# Editing a nanobody against a cupin domain protein

The target is a Cupin type-2 domain-containing protein from Pseudomonadota.

Target sequence: MKTAQFEAIRLVLPANTEIPAHQVPGNITLHCLEGEVELDIAPTRIRLKADQWTYLDGGASHGVRAIVDTALLLTIFLDGRGASNSNL

Starting nanobody, numbered sequentially rather than by an antibody scheme: QVQLQESGGGLVQPGGSLRLSCAASGSISNVDLIGWYRQAPGKQRELVAAILGSSYIIYADSVKGRFTISRDNAKNTVYLQMNSLKPEDTAVYYCTAQYESPPRVYWGQGTQVTVSS

Modelled complex:
Amino acid sequence: MKTAQFEAIRLVLPANTEIPAHQVPGNITLHCLEGEVELDIAPTRIRLKADQWTYLDGGASHGVRAIVDTALLLTIFLDGRGASNSNL
Amino acid sequence: QVQLQESGGGLVQPGGSLRLSCAASGSISNVDLIGWYRQAPGKQRELVAAILGSSYIIYADSVKGRFTISRDNAKNTVYLQMNSLKPEDTAVYYCTAQYESPPRVYWGQGTQVTVSS
């Protein structure tokens, strides 16, 4: 699902799937729908179980590891600021 | 049901290049994830590259700068361009597509990539 303000993506990760540390250009939420993941938000690690969620500031590097078969909802918030800062 | 068929694998020397293709039997325009995993003998399957949602691309650290994922929605095909290949890239490469509605995960049968002198 995508609008001008956000994109929502349902991700299915088989057990032991690892997405290495990466960045997205927006603020995000990660919501564990089913299963359990470990988030690596260096230097911190967080476990998300079913029904738990977290918020990450834009540009934060994070890694994801599925501990069991997992479904996540990723919501990416789109910054609607125009080109008003093109002359900074 | 969606079927995924990989092609483009083979034997290549270190430093060489290969392009993998994955043809889907259905539309890939509205997938949550489409991309590539690999599995070397005796190892777990690992993510190589994926496109999340509309355009968010993820690469494994081990392939960044060498591999490029792309897709052609009109042909229902996703590609993996693999440059500067190393012996460590030797694996069976699997295509996967994840659909939102219904929430289904499909896998291809895999294509062998062998990097050896």
């Amino acid at each position: 699902m995508k609008t001008a303000q956000f994109e929502a993506i349902r991700l299915v990760l088989p057990a032991n799937t690892e997405i290495p540390a990466h960045q997205v250009p927006g603020n995000i939420t990660l919501h564990c729908l089913e299963g359990e993941v470990e988030l690596d938000i260096a230097p911190t690690r967080i476990r998300l179980k079913a029904d738990q969620w977290t918020y990450l500031d834009g540009g934060a590097s994070h890694g994801v590891r599925a501990i069991v078969d997992t479904a996540l909802l990723l919501t990416i918030f789109l910054d609607g600021r125009g080109a008003s800062n093109s002359n900074l | 049901q969606v079927q995924l068929q990989e092609s483009g694998g083979g034997l290549v020397q270190p430093g060489g290049s290969l392009r993998l293709s994955c043809a889907a039997s259905g539309s890939i325009s509205n997938v949550d994830l489409i991309g590539w995993y690999r599995q070397a003998p005796g190892k777990q399957r690992e993510l190589v590259a994926a496109i999340l949602g509309s355009s968010y691309i993820i690469y494994a650290d081990s392939v960044k700068g060498r591999f490029t994922i792309s897709r052609d929605n009109a042909k229902n095909t996703v590609y993996l361009q693999m440059n500067s290949l190393k012996p460590e890239d030797t694996a069976v490469y699997y295509c996967t597509a994840q659909y939102e509605s219904p929430p289904r995960v499909y896998w291809g049968q895999g294509t062998q990539v062998t990097v050896s002198s």

All structures and binding effects here were computed, and none were measured.

## CDR2 and the target's E7

The first mutant carried Y56→L in CDR2, and predicted affinity rose. The tyrosine had rested against the target's E7 and I76, whereas leucine met the target's V24. A smaller aliphatic side chain may fit this partly hydrophobic surface more easily. This became the working design.

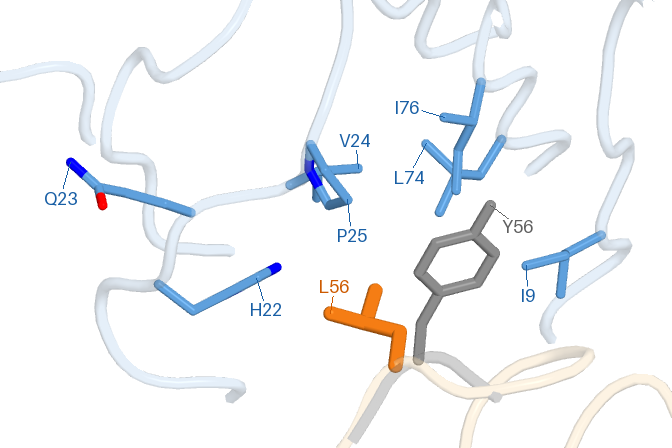
Y56→L near target V24, P25 and I76, with the old side chain in gray, the new one in orange and target residues in blue. These views use one predicted model apiece and draw its polar contacts as dashes; the text goes by what most predictions agree on, which may be fewer bonds.

S54→K, in the same loop, lowered predicted affinity and was dropped. Serine had hydrogen-bonded to the target's K2 and E7, but lysine kept only the backbone bond to E7. The binder also shifted, taking its L52 off target L11. Losing the serine's bonds is a plausible cause in this background.

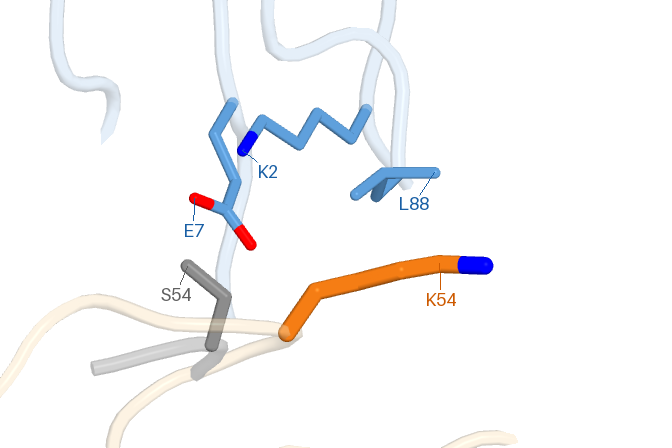
S54→K beside target K2 and E7.

Next door, G53→S made predicted affinity fall, so glycine stayed. Both residues only grazed the target's E7 and I9, but the pose moved and the binder's D32 lost its hold on target I9 and R10. The cost was probably indirect, perhaps through a loop shape that glycine accommodates better.

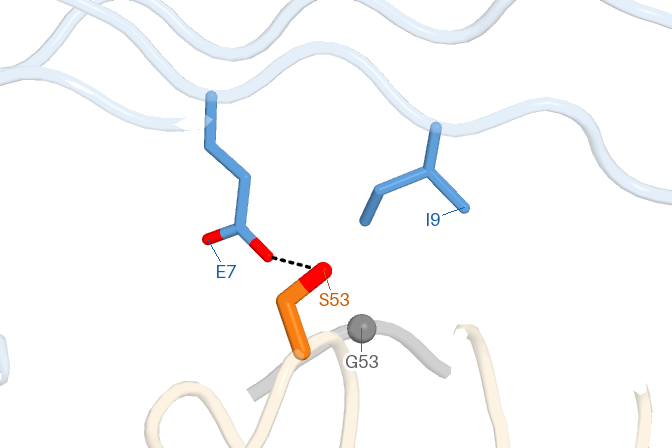
G53→S beside target E7 and I9.

Combining L52→W and L56→F in CDR2 with E100→W in CDR3 brought a steep fall in predicted affinity. The original residues had contacted the target's L11, V24 and M1 backbone, respectively. The mutant could not be placed reliably on the target and was discarded. Three bulky aromatics may have crowded the interface, though none can be blamed individually.

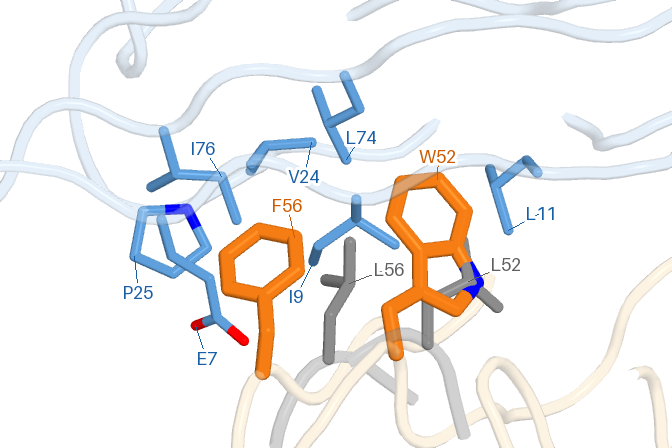
L52→W and L56→F among target I9, L11, V24 and I76.

## CDR1 and CDR2 along the target strand

With D32→W in CDR1 plus S54→K and S55→G in CDR2, predicted affinity rose, and all three edits entered the working design. Tryptophan still lay against the target's I9 and R10, although it gave up aspartate's hydrogen bond to the R10 backbone. K54 leaned on target K2 and E7 and kept the backbone bond to E7. Position 55 had no lasting contact before or after.

The pose shifted too: binder R45 formed a backbone-to-backbone bond with target E18, and binder E46 met target P20, while binder L56 left target V24. Since S54→K alone had been unfavorable, its effect seems to depend on its partners, or they outweighed it.

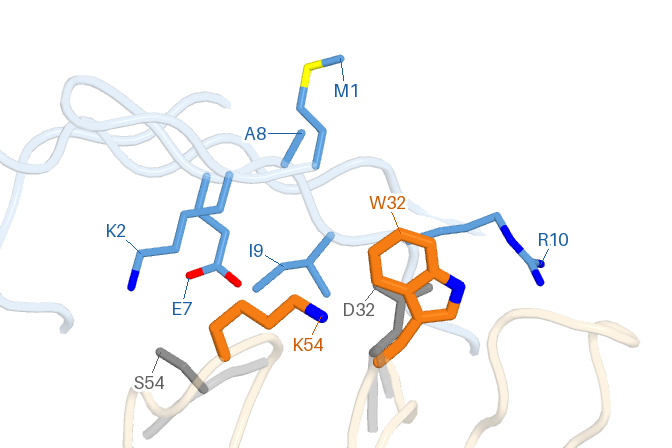
D32→W and S54→K with target K2, E7, I9 and R10.

Predicted affinity fell with L56→N. Leucine now sat against the target's P25 and I76; asparagine kept I76, lost P25 and hydrogen-bonded to target E7. The new polar bond apparently did not repay the lost hydrophobic contact, so leucine was retained.

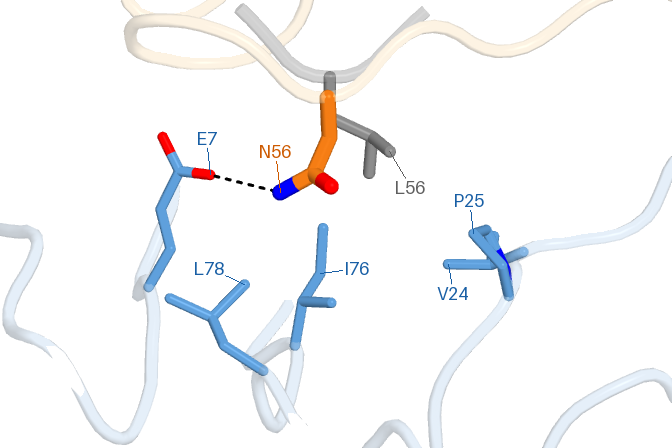
L56→N near target E7, P25 and I76.

The CDR1 pair W32→F and L33→R sent predicted affinity sharply down and was not kept. W32 had covered the target's I9 and R10, and L33 had touched its L11. No dependable pose emerged for the mutant. Putting a charge against a leucine could be costly, but the two edits were not separated.

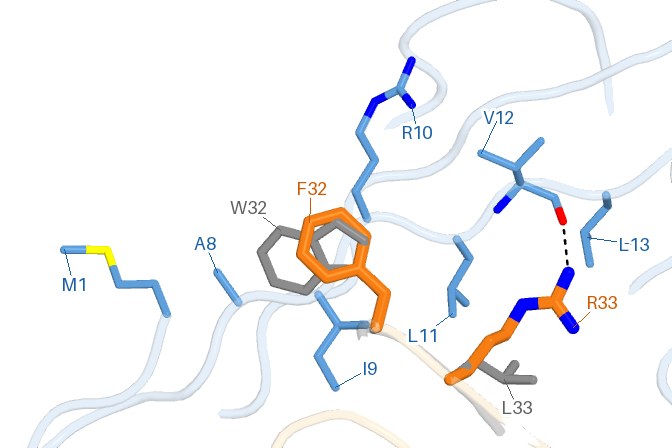
W32→F and L33→R along target I9, R10 and L11.

## CDR3, the end of CDR2 and position 32

In CDR3, Q98→I with Y99→N caused a large fall in predicted affinity, leaving the working design unchanged. Q98 had both touched the target's V12 and hydrogen-bonded to its backbone, while Y99 had no persistent target contact. The mutant's placement was too uncertain to read. Isoleucine cannot make that side-chain bond, which is one possible explanation, although Y99 might also have supported the loop.

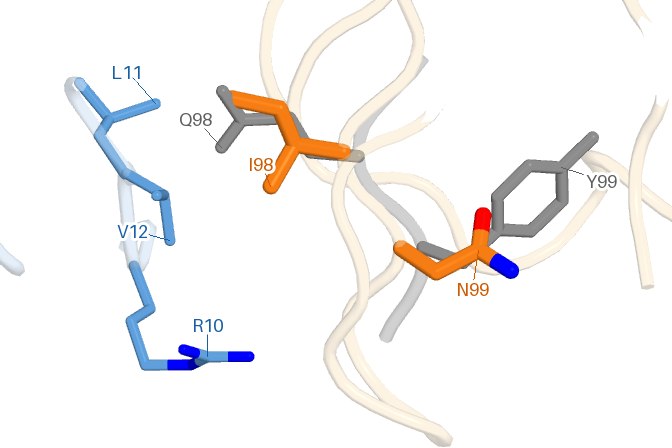
Q98→I and Y99→N, overlaid on the earlier design's pose, near target R10, L11 and V12.

Y59→N at the end of CDR2, together with R104→K in CDR3, left predicted affinity about level. Position 59 went from brushing the target's A21 and H22 to brushing only H22, and neither residue at 104 engaged the target steadily. Both sites looked peripheral, and neither edit was adopted.

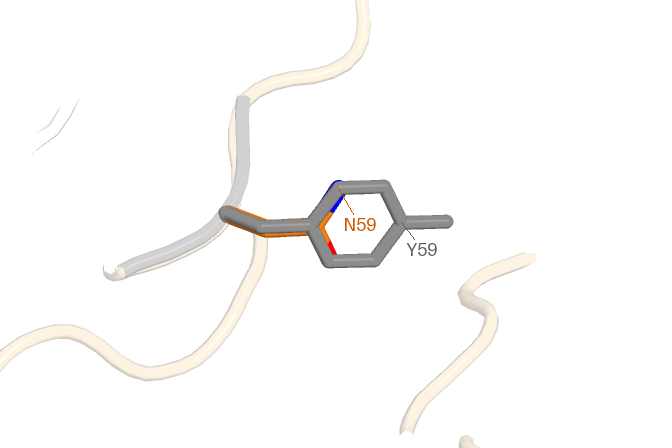
Y59→N, with no target residue close enough to be drawn.

The next mutant joined W32→F, I58→T and P103→E, one in each CDR, and predicted affinity fell a long way. Phenylalanine preserved the contacts with target I9 and R10. T58 hydrogen-bonded to the target's Q23 backbone, which isoleucine had only skimmed, and E103 formed a salt bridge with target R10 where proline had had no steady contact. Binder K54 did lose its contact with target K2, but the contacts do not explain so large a fall. The edits were set aside.

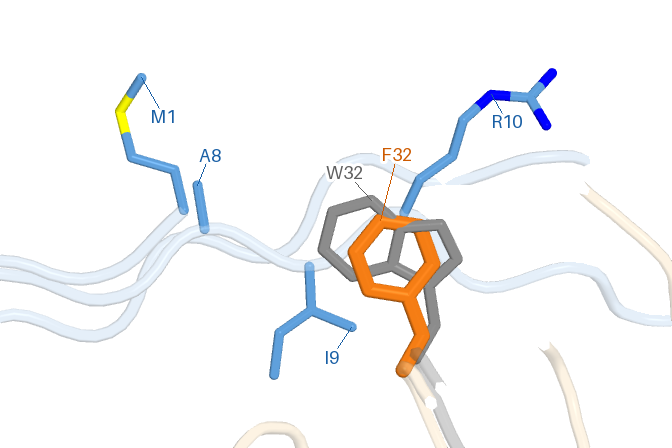
W32→F beside target I9 and R10.

Tested alone, Y59→N made no real difference to predicted affinity and was not carried forward. Asparagine, like tyrosine, only skimmed the target's A21 and H22, suggesting that the ring contributed little there.

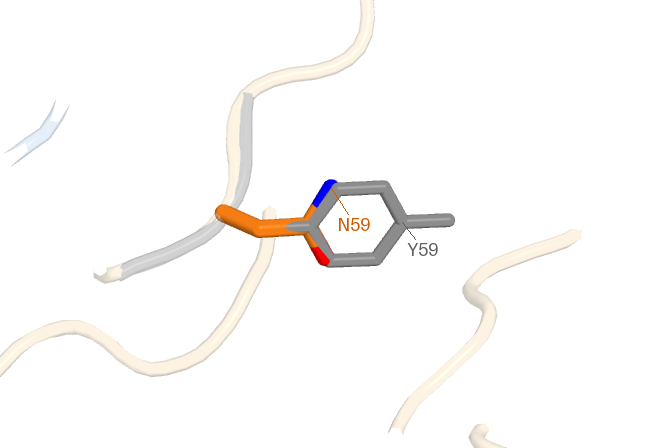
Y59→N as a single edit, with no target residue near enough to show.

Pairing W32→N with Y59→S raised predicted affinity, giving a new working design. N32 stayed against the target's I9 and restored the hydrogen bond to the R10 backbone that the original aspartate had made. S59 remained at the fringe of target A21 and H22, while neighboring binder I58 settled against H22. The recovered bond is an attractive explanation, since a small amide pairs well with an exposed strand backbone, but neither edit was tested alone.

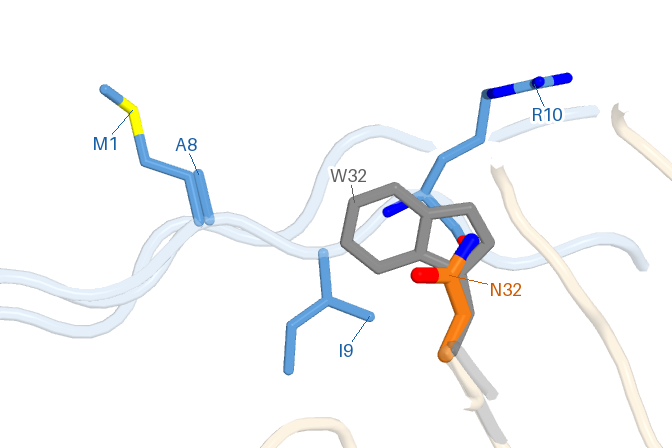
W32→N beside target I9 and R10.

## Contacts along the target from E7 to P14

N32→L in CDR1 with K54→L in CDR2 cut predicted affinity heavily, and both were rejected. L32 lost the bond to the target's R10 backbone and hardly reached I9 or R10. L54 still touched target K2 and E7 but no longer made the backbone bond to E7, and binder L33 came away from target L11. Hydrophobic contact appears to have been a poor substitute for these hydrogen bonds.

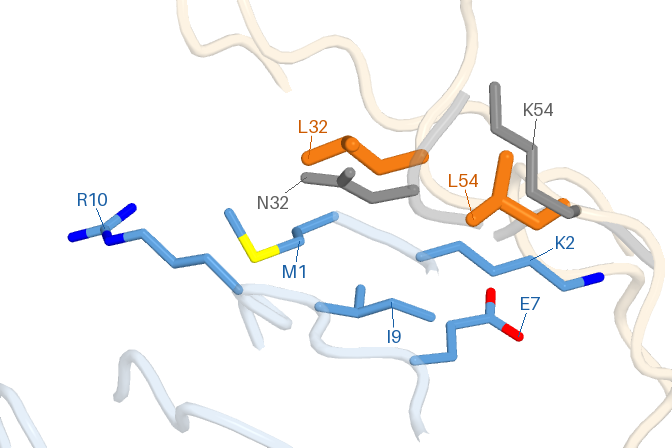
N32→L and K54→L with target K2, E7, I9 and R10.

Predicted affinity fell steeply when I58→T in CDR2 was combined with Q98→Y and E100→D in CDR3. In the working design, I58 touched the target's H22, Q98 bonded to its V12 backbone, and E100 formed a salt bridge with its R10. The mutant gave no trustworthy pose and was dropped. Tyrosine may have been too bulky or aspartate too short, and the threonine may also have contributed.

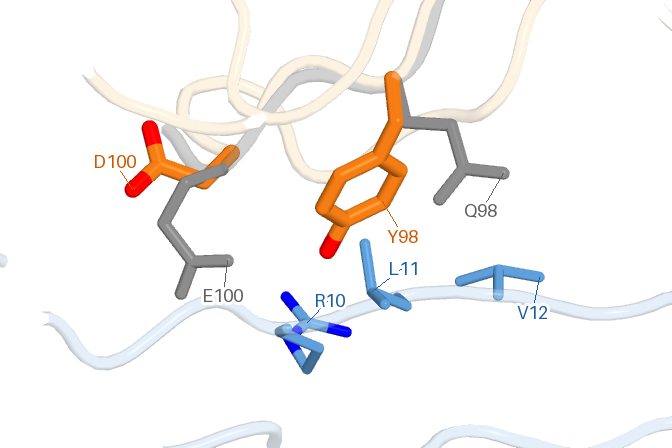
Q98→Y and E100→D, overlaid on the earlier design's pose, near target R10, L11 and V12.

Q98→V, a single CDR3 edit, produced a large fall in predicted affinity. Valine could not hydrogen-bond to the target's V12 backbone and scarcely reached that residue. In the binder's framework, Q44 also lost target N16 and W107 lost target P14. Glutamine stayed. Its length and polar tip probably help anchor the interface, which fits the falls seen in the mutants containing isoleucine or tyrosine here.

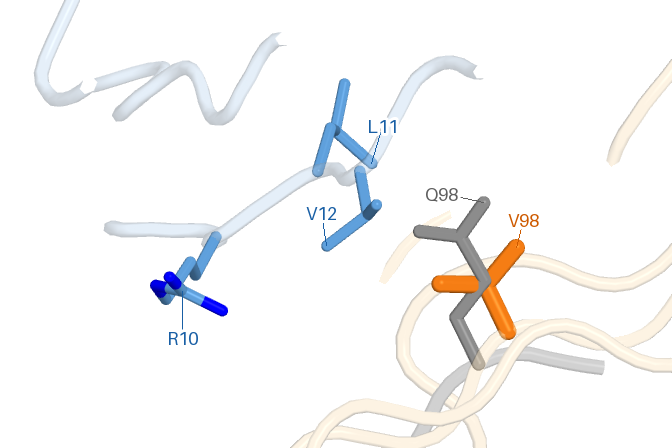
Q98→V facing target R10, L11 and V12.

With L33→F in CDR1 and P103→L and V105→I in CDR3, predicted affinity fell. F33 kept the contact with target L11, and L103 lay against target R10 and V12, where proline had only brushed R10. Position 105 traded target V12 for P14. Larger hydrophobic side chains brought no net benefit, though the contacts do not reveal why, and the edits were not kept.

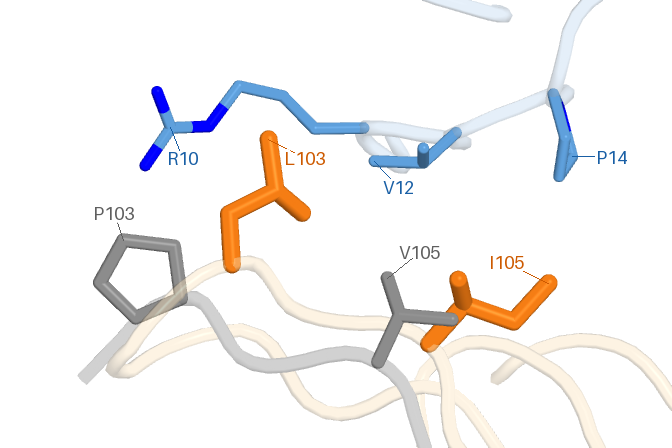
P103→L and V105→I near target R10, V12 and P14.

## The whole interface

The best design overall was the working design produced by W32→N and Y59→S. Relative to the start, it carried D32→N, S54→K, S55→G, Y56→L and Y59→S. Its predicted affinity was far higher, and its interface was modelled with confidence.

Final nanobody: QVQLQESGGGLVQPGGSLRLSCAASGSISNVNLIGWYRQAPGKQRELVAAILGKGLIISADSVKGRFTISRDNAKNTVYLQMNSLKPEDTAVYYCTAQYESPPRVYWGQGTQVTVSS

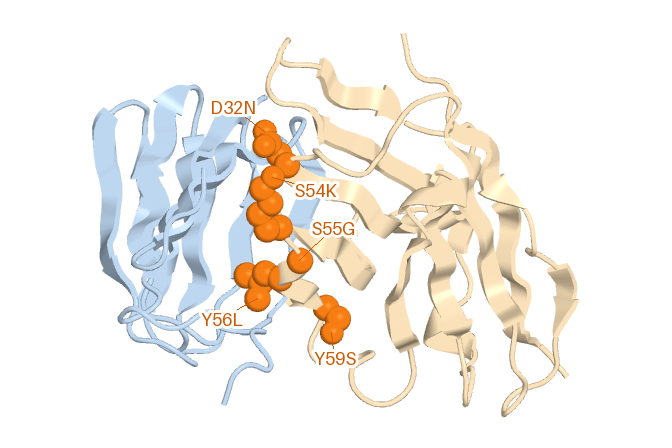
The final complex, with the target in pale blue, the binder in pale orange and side chains that differ from the start as orange spheres.

The predictions favor a binder that hydrogen-bonds to the target's exposed strand backbone. Glutamine at 98, reaching target V12, has the clearest support. Asparagine at 32, bonding to target R10, belonged to the best combination, although tryptophan was workable. Around these sit medium-sized hydrophobic residues: L33 on target L11, V105 on target V12, I58 on target H22, and L56 on target P25 and I76. At 56, leucine was preferred to both tyrosine and asparagine.

In the favored model, binder E100 supplies an acidic partner for target R10, and the framework shares the load. Its R45 and L47 pair through their backbones with target E18, as D61 does with target A21, while its Y37, Q44 and W107 meet target T17, N16 and P14.

The predictions also favor glycine at 53, and support lysine at 54 only alongside the edits at 32 and 55. Position 59 tolerates small polar residues. They argue against replacing Q98, putting leucines at both 32 and 54, or enlarging several interface side chains at once.